# Designing a minibinder against a Chromobacterium N-acetyltransferase domain-containing protein

Target sequence: MSPILPRRRRYKLAAIEQQETLLPFVRYIPERDYPHYWQMPEADDDFDAMCAYGRECAAHLLQWLKDNRYYVGYGLLGRVARDIDFGAREQRGYWIGFFNYLEQMLFLGAQQVKVYRHVDSQHQMHAGKTMRRQLEERFGRIGR

Starting binder: MSKEQKKLVELLDQLDKLEEKLEELFEKLFQGDDDGKDEIEEEIEEVEKQMAELIEKFEEIMAQ

Backbone model:
Amino acid sequence: MSPILPRRRRYKLAAIEQQETLLPFVRYIPERDYPHYWQMPEADDDFDAMCAYGRECAAHLLQWLKDNRYYVGYGLLGRVARDIDFGAREQRGYWIGFFNYLEQMLFLGAQQVKVYRHVDSQHQMHAGKTMRRQLEERFGRIGR
Amino acid sequence: MSKEQKKLVELLDQLDKLEEKLEELFEKLFQGDDDGKDEIEEEIEEVEKQMAELIEKFEEIMAQ
Repeated sequence: MSPILPRRRRYKLAAIEQQETLLPFVRYIPERDYPHYWQMPEADDDFDAMCAYGRECAAHLLQWLKDNRYYVGYGLLGRVARDIDFGAREQRGYWIGFFNYLEQMLFLGAQQVKVYRHVDSQHQMHAGKTMRRQLEERFGRIGR
Repeated sequence: MSKEQKKLVELLDQLDKLEEKLEELFEKLFQGDDDGKDEIEEEIEEVEKQMAELIEKFEEIMAQ
């Protein structure tokens, strides 16, 4: 049976609600205190259907990031990748479709900036966190 | 607070504001409007120059 595509949504959430488990492929695991970040349907004989499902999941990830911009860069995509079983050949369409769409979106984004300059600016933006930590180490916590 | 600590806090506050401006400028670039990209990149260069000056001053004070 071809997998049913998850219903599209916005992810702008109240501050009290978490968060990543609203993504259609992230599941709470009752016996531990962190989720599983790659829960796909059963393998399907239709490879293209699995790719379409994976592509849709990537769109959900991107929409989540757009709606939660301050959480960008804090490891969500890495946790997704960590939990993929790349050896499960029968389900490979899901992660192929997922990463193919992300790659297309990365390309569109990379075209908008000088990528090496932008990465250098990212290092400089983190300087404030480092400097605040150094100040706290020398003088103790500054109130805020 | 010591005179040194007050200066360092002032530098951090200025840096925080420049970081916000830099984020806003990059968001404008990522919107894809080709008009004004050269001007936005010039503003980015100026903001980064100012940030580098603040970081250098902070490091000089911390090295004392």

All structures and binding outcomes here are computed predictions, not measurements.

## Along the binder's two helices

Problem: In trial 1, how is predicted binding affected by mutating the binder's glutamine 5 to methionine and glutamate 48 to threonine?

Solution: It is essentially unaffected, so the starting design remains the reference, the best design so far. Met5, on the first helix, keeps the target's Phe139 and adds Ile142. Thr48, on the second, still hydrogen-bonds to the target's Ser121 but trades Gln124 for Asp120.

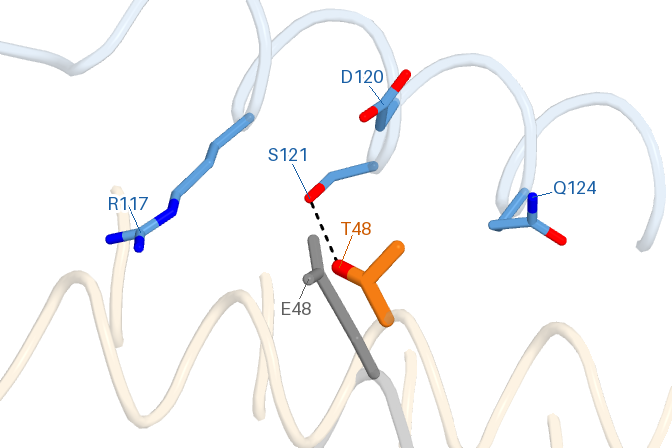
Glutamate 48 to threonine near target Ser121 and Gln124, with the old side chain gray, the new one orange and target residues blue. These views use one predicted model apiece and draw its polar contacts as dashes; the text follows the consensus of the predictions, so the two can differ.

Problem: Were the binder to carry glutamate 27 to aspartate and isoleucine 61 to valine, how would it fare in trial 2?

Solution: Likely on par with the reference, which stays. The shorter acid still forms a salt bridge with the target's Arg69, and either side chain at 61 only grazes its Arg138.

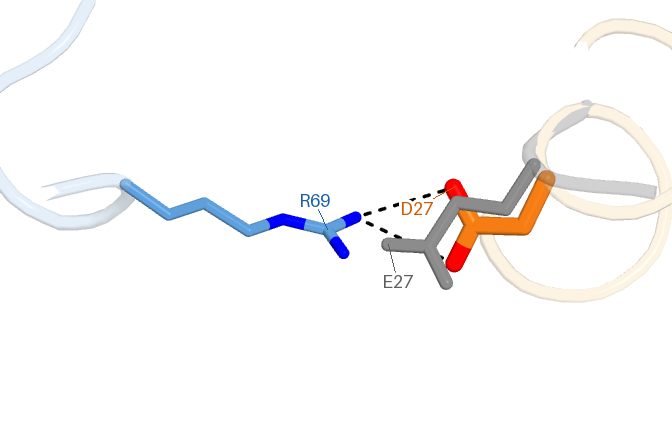
Glutamate 27 to aspartate, with target Arg69.

Problem: Would I regret ordering trial 3, glutamate 19 to aspartate with alanine 52 to asparagine?

Solution: Not really; predicted binding is unchanged, and so is the reference. Asp19 rests against the target's Met125 as glutamate does. Asn52 turns a glancing contact with the target's Gln124 into a hydrogen bond, but the pair brings no net benefit.

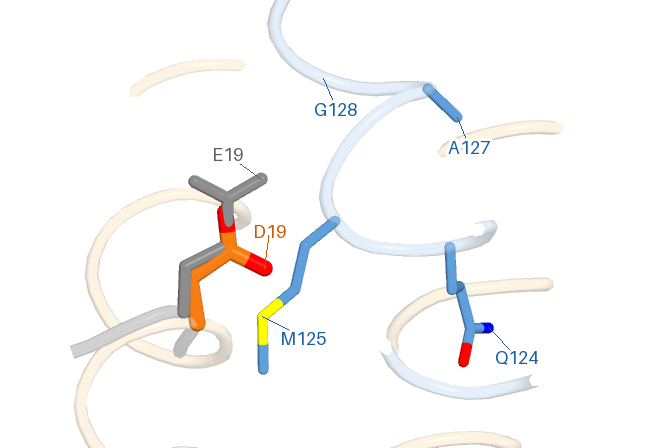
Glutamate 19 to aspartate, with target Gln124 and Met125.

## Around the target's Ser121 and Arg132

Problem: What does trial 4, phenylalanine 26 to leucine, do to the computed favourability of binding?

Solution: It holds level, and the reference stands. Phe26, on the first helix, lies against the target's His118 and Ser121, whereas leucine meets Ser121 and Met125. A smaller hydrophobic group apparently serves about as well as the phenyl ring.

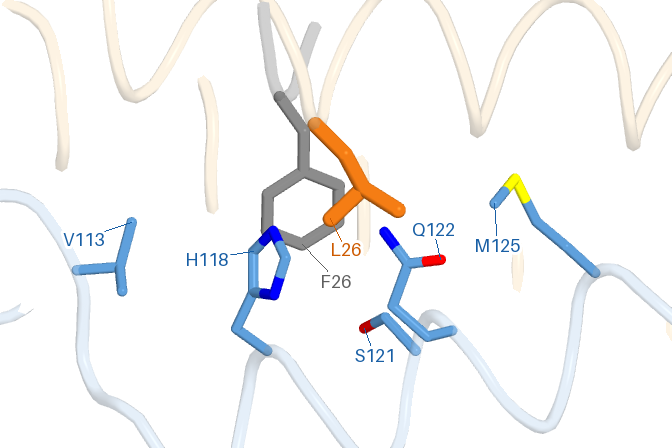
Phenylalanine 26 to leucine, with target His118, Ser121 and Met125.

Problem: With aspartate 16 to glutamate, how would the binder fare in trial 5?

Solution: Likely better than the reference, so Glu16 is carried forward. Both acids pair with the target's Arg132, but glutamate is one methylene longer. That reach may let the first helix settle more comfortably: the binder's Leu12 and Leu15 gain contacts with the target's Gly128 and Ala127, although some packing is lost elsewhere.

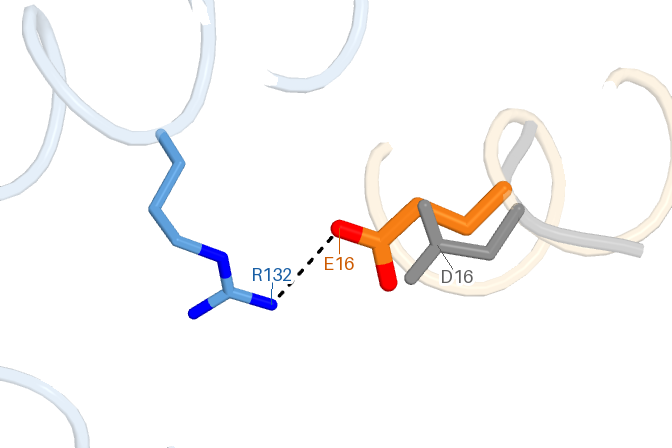
Aspartate 16 to glutamate, with target Arg132.

Problem: Is trial 6, phenylalanine 26 to tryptophan with glutamate 48 to serine, an order I'd regret?

Solution: No, predicted binding improves, and both mutations join the reference. Trp26 gives up the target's Met125, keeps His118 and Ser121, and extends to Val113 and Arg117. It also hydrogen-bonds to Ser121, something an indole can do and a phenyl ring cannot. Ser48 lets go of Ser121 and hydrogen-bonds to the target's Gln124. The larger ring is an attractive explanation, but the two mutations share the credit.

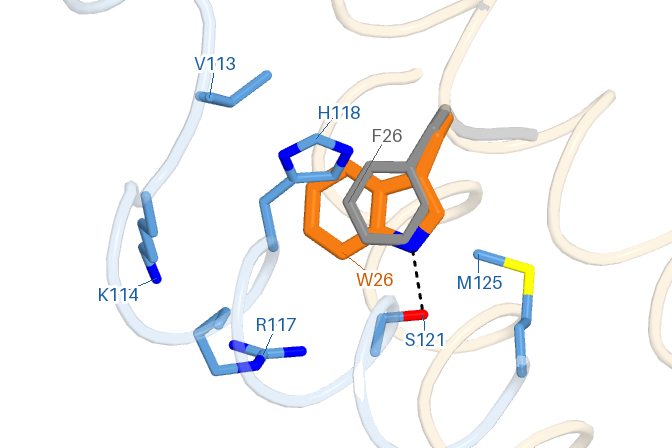
Phenylalanine 26 to tryptophan, with target Val113, Arg117, His118 and Ser121.

Problem: How does predicted binding respond in trial 7 to glutamate 16 to aspartate and serine 48 to histidine?

Solution: It goes down, and neither mutation is kept. Asp16 still pairs with the target's Arg132, but this reverses the gain of trial 5 and plausibly explains some of the decline. The bulkier His48 lies against the target's Asp120 and Ser121, hydrogen-bonding to the latter, and loses serine's side-chain bond to Gln124. Its own share is unknown.

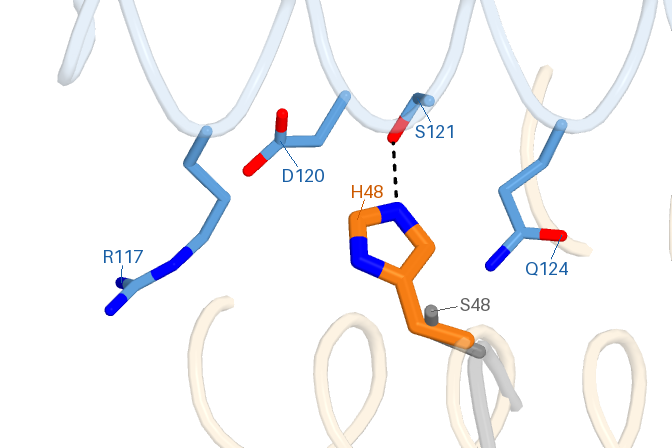
Serine 48 to histidine, with target Asp120, Ser121 and Gln124.

Problem: How would a binder carrying glutamate 23 to tryptophan and tryptophan 26 to glutamine compare in trial 8?

Solution: Likely far worse than the reference, which is retained. Trp23 touches only the target's Met125, as glutamate does. Gln26 keeps His118 and the hydrogen bond to Ser121 but no longer covers Val113 or Arg117. Since leucine, phenylalanine and tryptophan all serve at 26, losing hydrophobic bulk is a plausible cause, though Trp23 may contribute.

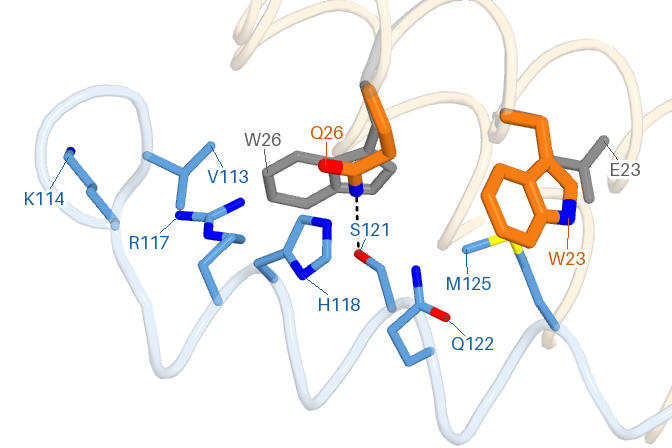
Tryptophan 26 to glutamine and glutamate 23 to tryptophan, with target Val113, His118, Ser121 and Met125.

## Around the target's Met131 and Arg138

Problem: Would I be sorry to order trial 9, phenylalanine 58 to isoleucine with isoleucine 61 to aspartate?

Solution: Not really; modelled binding is unchanged, and the reference stays. On the second helix, Ile58 takes over the ring's contact with the target's Met131. Asp61 has no lasting contact with the target, but isoleucine there only brushes Arg138, so there is little to lose.

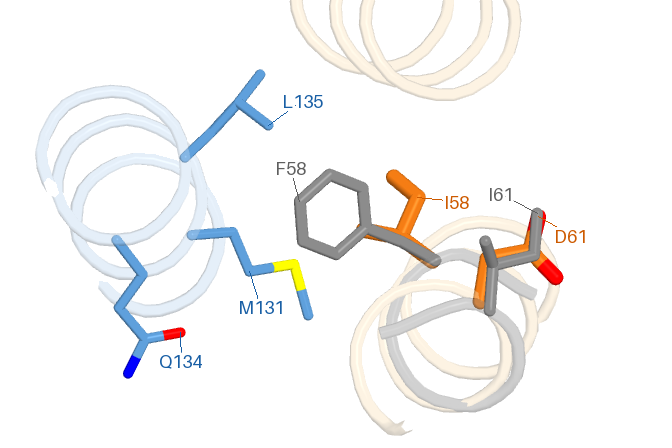
Phenylalanine 58 to isoleucine and isoleucine 61 to aspartate, with target Met131, Gln134 and Leu135.

Problem: In trial 10, how does glutamate 4 to glutamine affect the predicted favourability of binding?

Solution: It is about the same, so Glu4 remains. Removing the charge breaks a salt bridge with the target's Arg138, leaving only faint contact with that residue and Phe139. An ion pair near the end of a helix may be worth little because water competes for both partners.

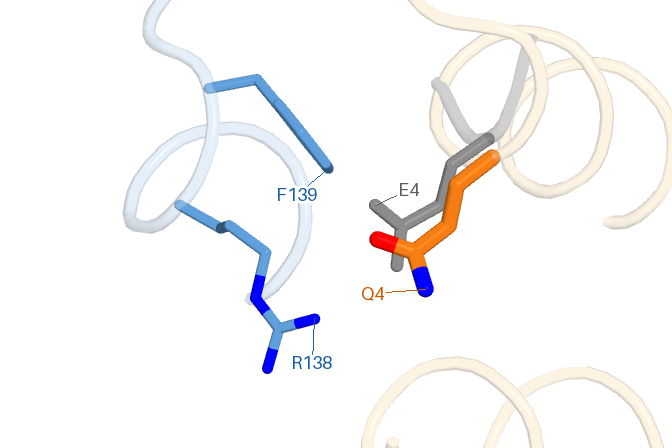
Glutamate 4 to glutamine, with target Arg138 and Phe139.

Problem: Were the binder given leucine 22 to glutamine and isoleucine 55 to glutamine, how would trial 11 turn out?

Solution: Likely better than the reference, and both mutations are carried forward. Leu22 rests on the target's Met125, which Gln22 hardly reaches. Position 55 moves from the target's Ala127 to Met131 and hydrogen-bonds to the backbone of Gln124, while the binder's Glu59 also comes onto Met131. Glutamine's methylenes can pack while its amide bonds, which may explain the gain, but neither mutation is tested alone.

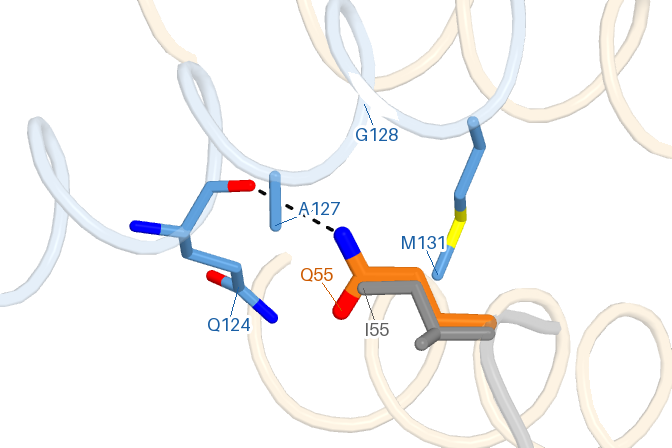
Isoleucine 55 to glutamine, with target Gln124, Ala127 and Met131.

Problem: Is phenylalanine 58 to valine, trial 12, something I'd regret ordering?

Solution: Not really; predicted binding holds steady, and the reference keeps Phe58. Even valine reaches the target's Met131. Together with trial 9, this suggests that the contact does not need an aromatic ring.

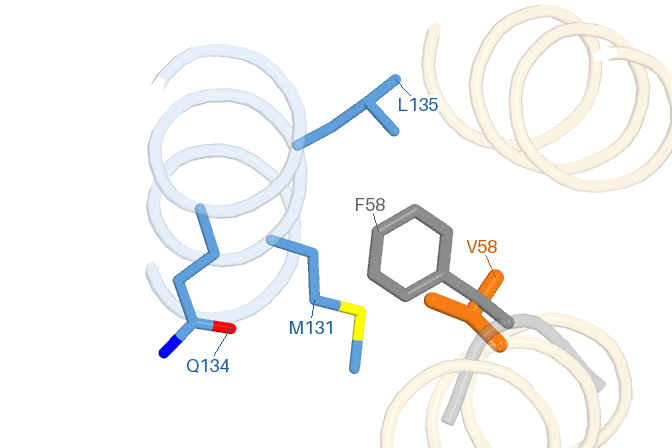
Phenylalanine 58 to valine, with target Met131, Gln134 and Leu135.

Problem: What happens to computed binding in trial 13, with glutamate 59 to tyrosine?

Solution: It is unaffected, and the mutation is set aside. Tyr59 preserves the contact with the target's Met131 and adds a hydrogen bond to Gln134. The new bond may merely replace one that these groups would make with water.

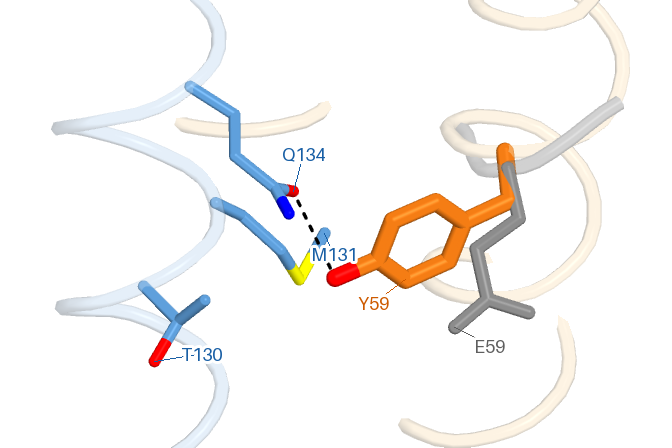
Glutamate 59 to tyrosine, with target Met131 and Gln134.

Problem: How would the binder fare in trial 14, carrying glutamate 19 to proline and phenylalanine 58 to tyrosine?

Solution: Likely far worse than the reference, so both are dropped. The contacts do not explain it: Pro19 still meets the target's Met125, and Tyr58 keeps Met131 while adding a hydrogen bond to its backbone. Proline lacks the backbone NH that a helix relies on, making strain in the first helix the natural suspect, though a cost from tyrosine's hydroxyl cannot be excluded.

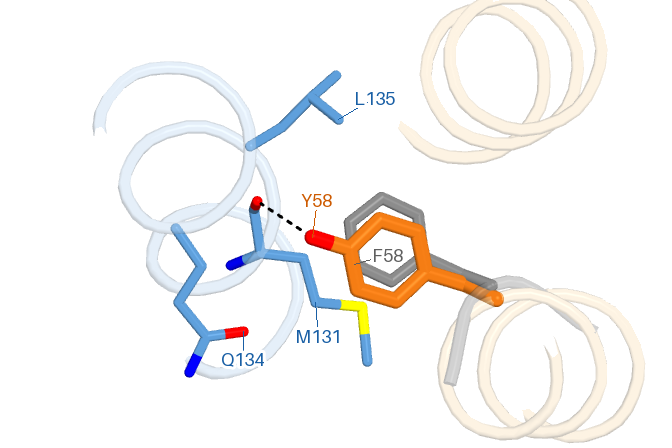
Phenylalanine 58 to tyrosine, with target Met131, Gln134 and Leu135.

## Around the target's Leu135 and Phe139

Problem: Would ordering glutamine 5 to lysine in trial 15 be a cause for regret?

Solution: Not really; expected binding is unchanged, and Gln5 stays. Lysine lies against the target's Phe139, as glutamine and methionine do, so several long side chains seem to suit. The binder's Glu16 loses its salt bridge to the target's Arg132 without evident cost, a hint that the gain in trial 5 involves more than that ion pair.

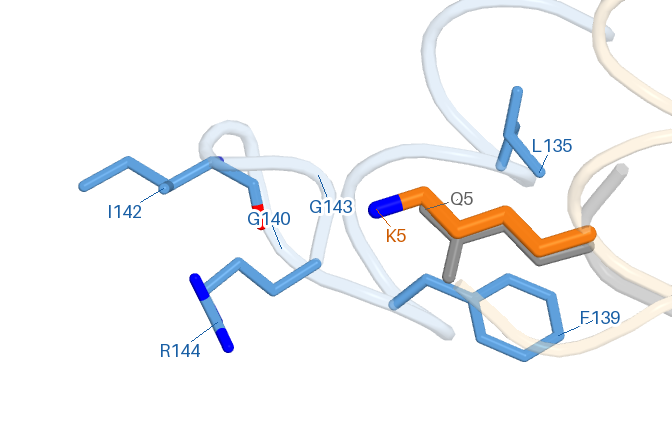
Glutamine 5 to lysine, with target Leu135, Phe139 and Ile142.

Problem: In trial 16, how is predicted binding affected by leucine 8 to alanine?

Solution: It hardly moves, and the reference stands. Leu8 nestles against the target's Leu135 and Phe139, whereas alanine only skims Leu135. This hydrophobic contact appears dispensable, although a new hydrogen bond from the backbone of the binder's Gln64 to the target's Arg138 may compensate.

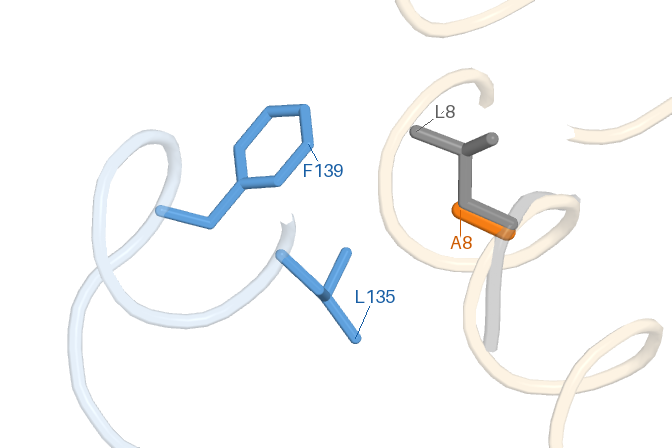
Leucine 8 to alanine, with target Leu135 and Phe139.

Problem: Were the binder to carry leucine 12 to glutamate and glutamine 55 to arginine, how would it do in trial 17?

Solution: Likely worse than the reference, and neither mutation is kept. Glu12 forms salt bridges with the target's Arg132 and Arg144 but gives up leucine's contacts with Met131 and Leu135. Arg55 touches the target's Ala127 and Met131 but loses the hydrogen bond to the Gln124 backbone. Either loss could be responsible, and the new ion pairs do not offset the combined cost.

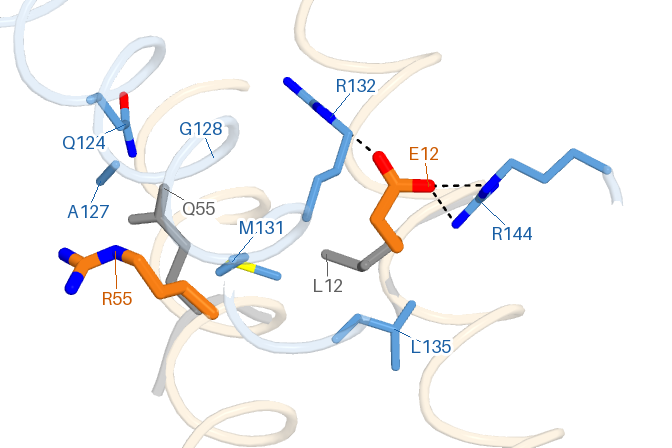
Leucine 12 to glutamate and glutamine 55 to arginine, with target Gln124, Met131, Arg132, Leu135 and Arg144.

## The target's Arg117 and the binder's surface

Problem: Would I regret ordering trial 18, glutamate 45 to glutamine?

Solution: Not really; modelled binding is unchanged, and Glu45 remains. The neutral amide gives up a salt bridge to the target's Arg117 and scarcely touches it. As at position 4, this single ion pair seems to contribute little.

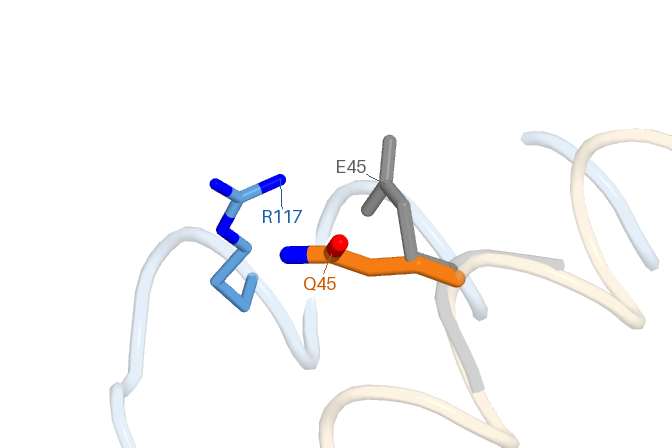
Glutamate 45 to glutamine, with target Arg117.

Problem: How does predicted binding change in trial 19, with lysine 7 to glutamate and leucine 54 to valine?

Solution: It stays about level, as does the choice of reference. Neither position holds a contact with the target before or after. The binder's Glu19 replaces Glu16 as partner to the target's Arg132, with no apparent consequence.

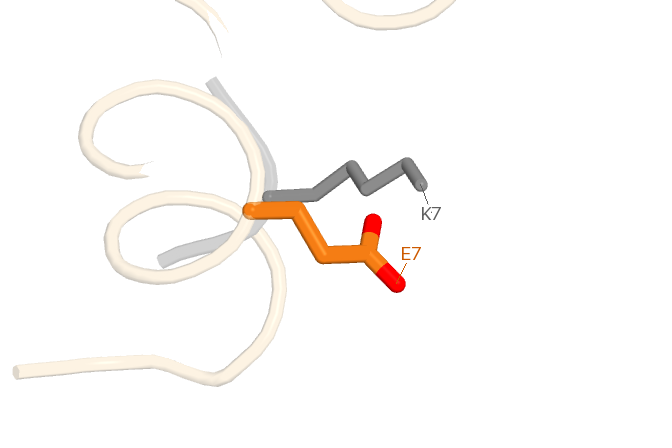
Lysine 7 to glutamate, with no target residue close enough to be drawn.

## What this target wants from a binder

The best design is the reference from trial 11, which carries Glu16, Gln22, Trp26, Ser48 and Gln55. It is predicted to bind far better than the starting design, with a confidently modelled interface.

Final binder: MSKEQKKLVELLDQLEKLEEKQEELWEKLFQGDDDGKDEIEEEIEEVSKQMAELQEKFEEIMAQ

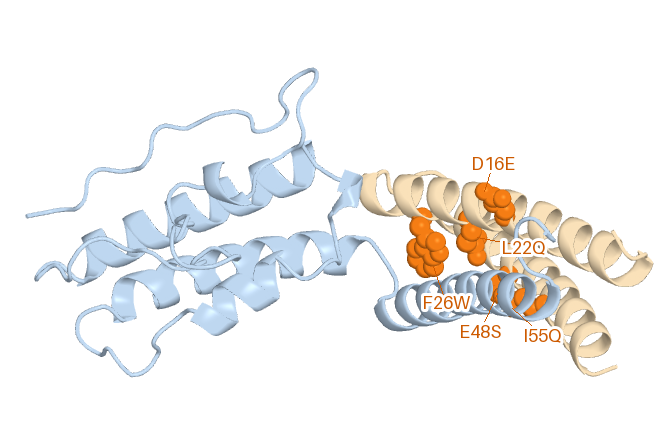
The whole final complex, with the target pale blue, the binder pale orange and side chains that differ from the start as orange spheres.

The predictions favor two helices laid along the target's helical stretch from Arg117 to Phe139. On the first helix, they favor hydrophobic bulk at 26, with tryptophan covering the target's Val113, Arg117, His118 and Ser121. They also favor glutamate over aspartate at 16, opposite Arg132, the only improvement traced to a single mutation. Leucine at 12, against the target's Met131 and Leu135, looks worth keeping.

On the second helix, the favored design offers neutral polar side chains to the target's Gln124: serine at 48 and glutamine at 55, though these arrive paired with Trp26 and Gln22 respectively. Position 58 accepts nonpolar side chains of several sizes against Met131. Positions 5, 8, 59 and 61 tolerate the changes tried, and the salt bridges from 4 and 45 can each be spared.

The predictions caution against proline within the first helix, a polar replacement at 26 and a charge at 12, with the caveat that each is seen only alongside a second mutation. An added hydrogen bond or salt bridge is no guarantee of better predicted binding, particularly when it costs hydrophobic contact.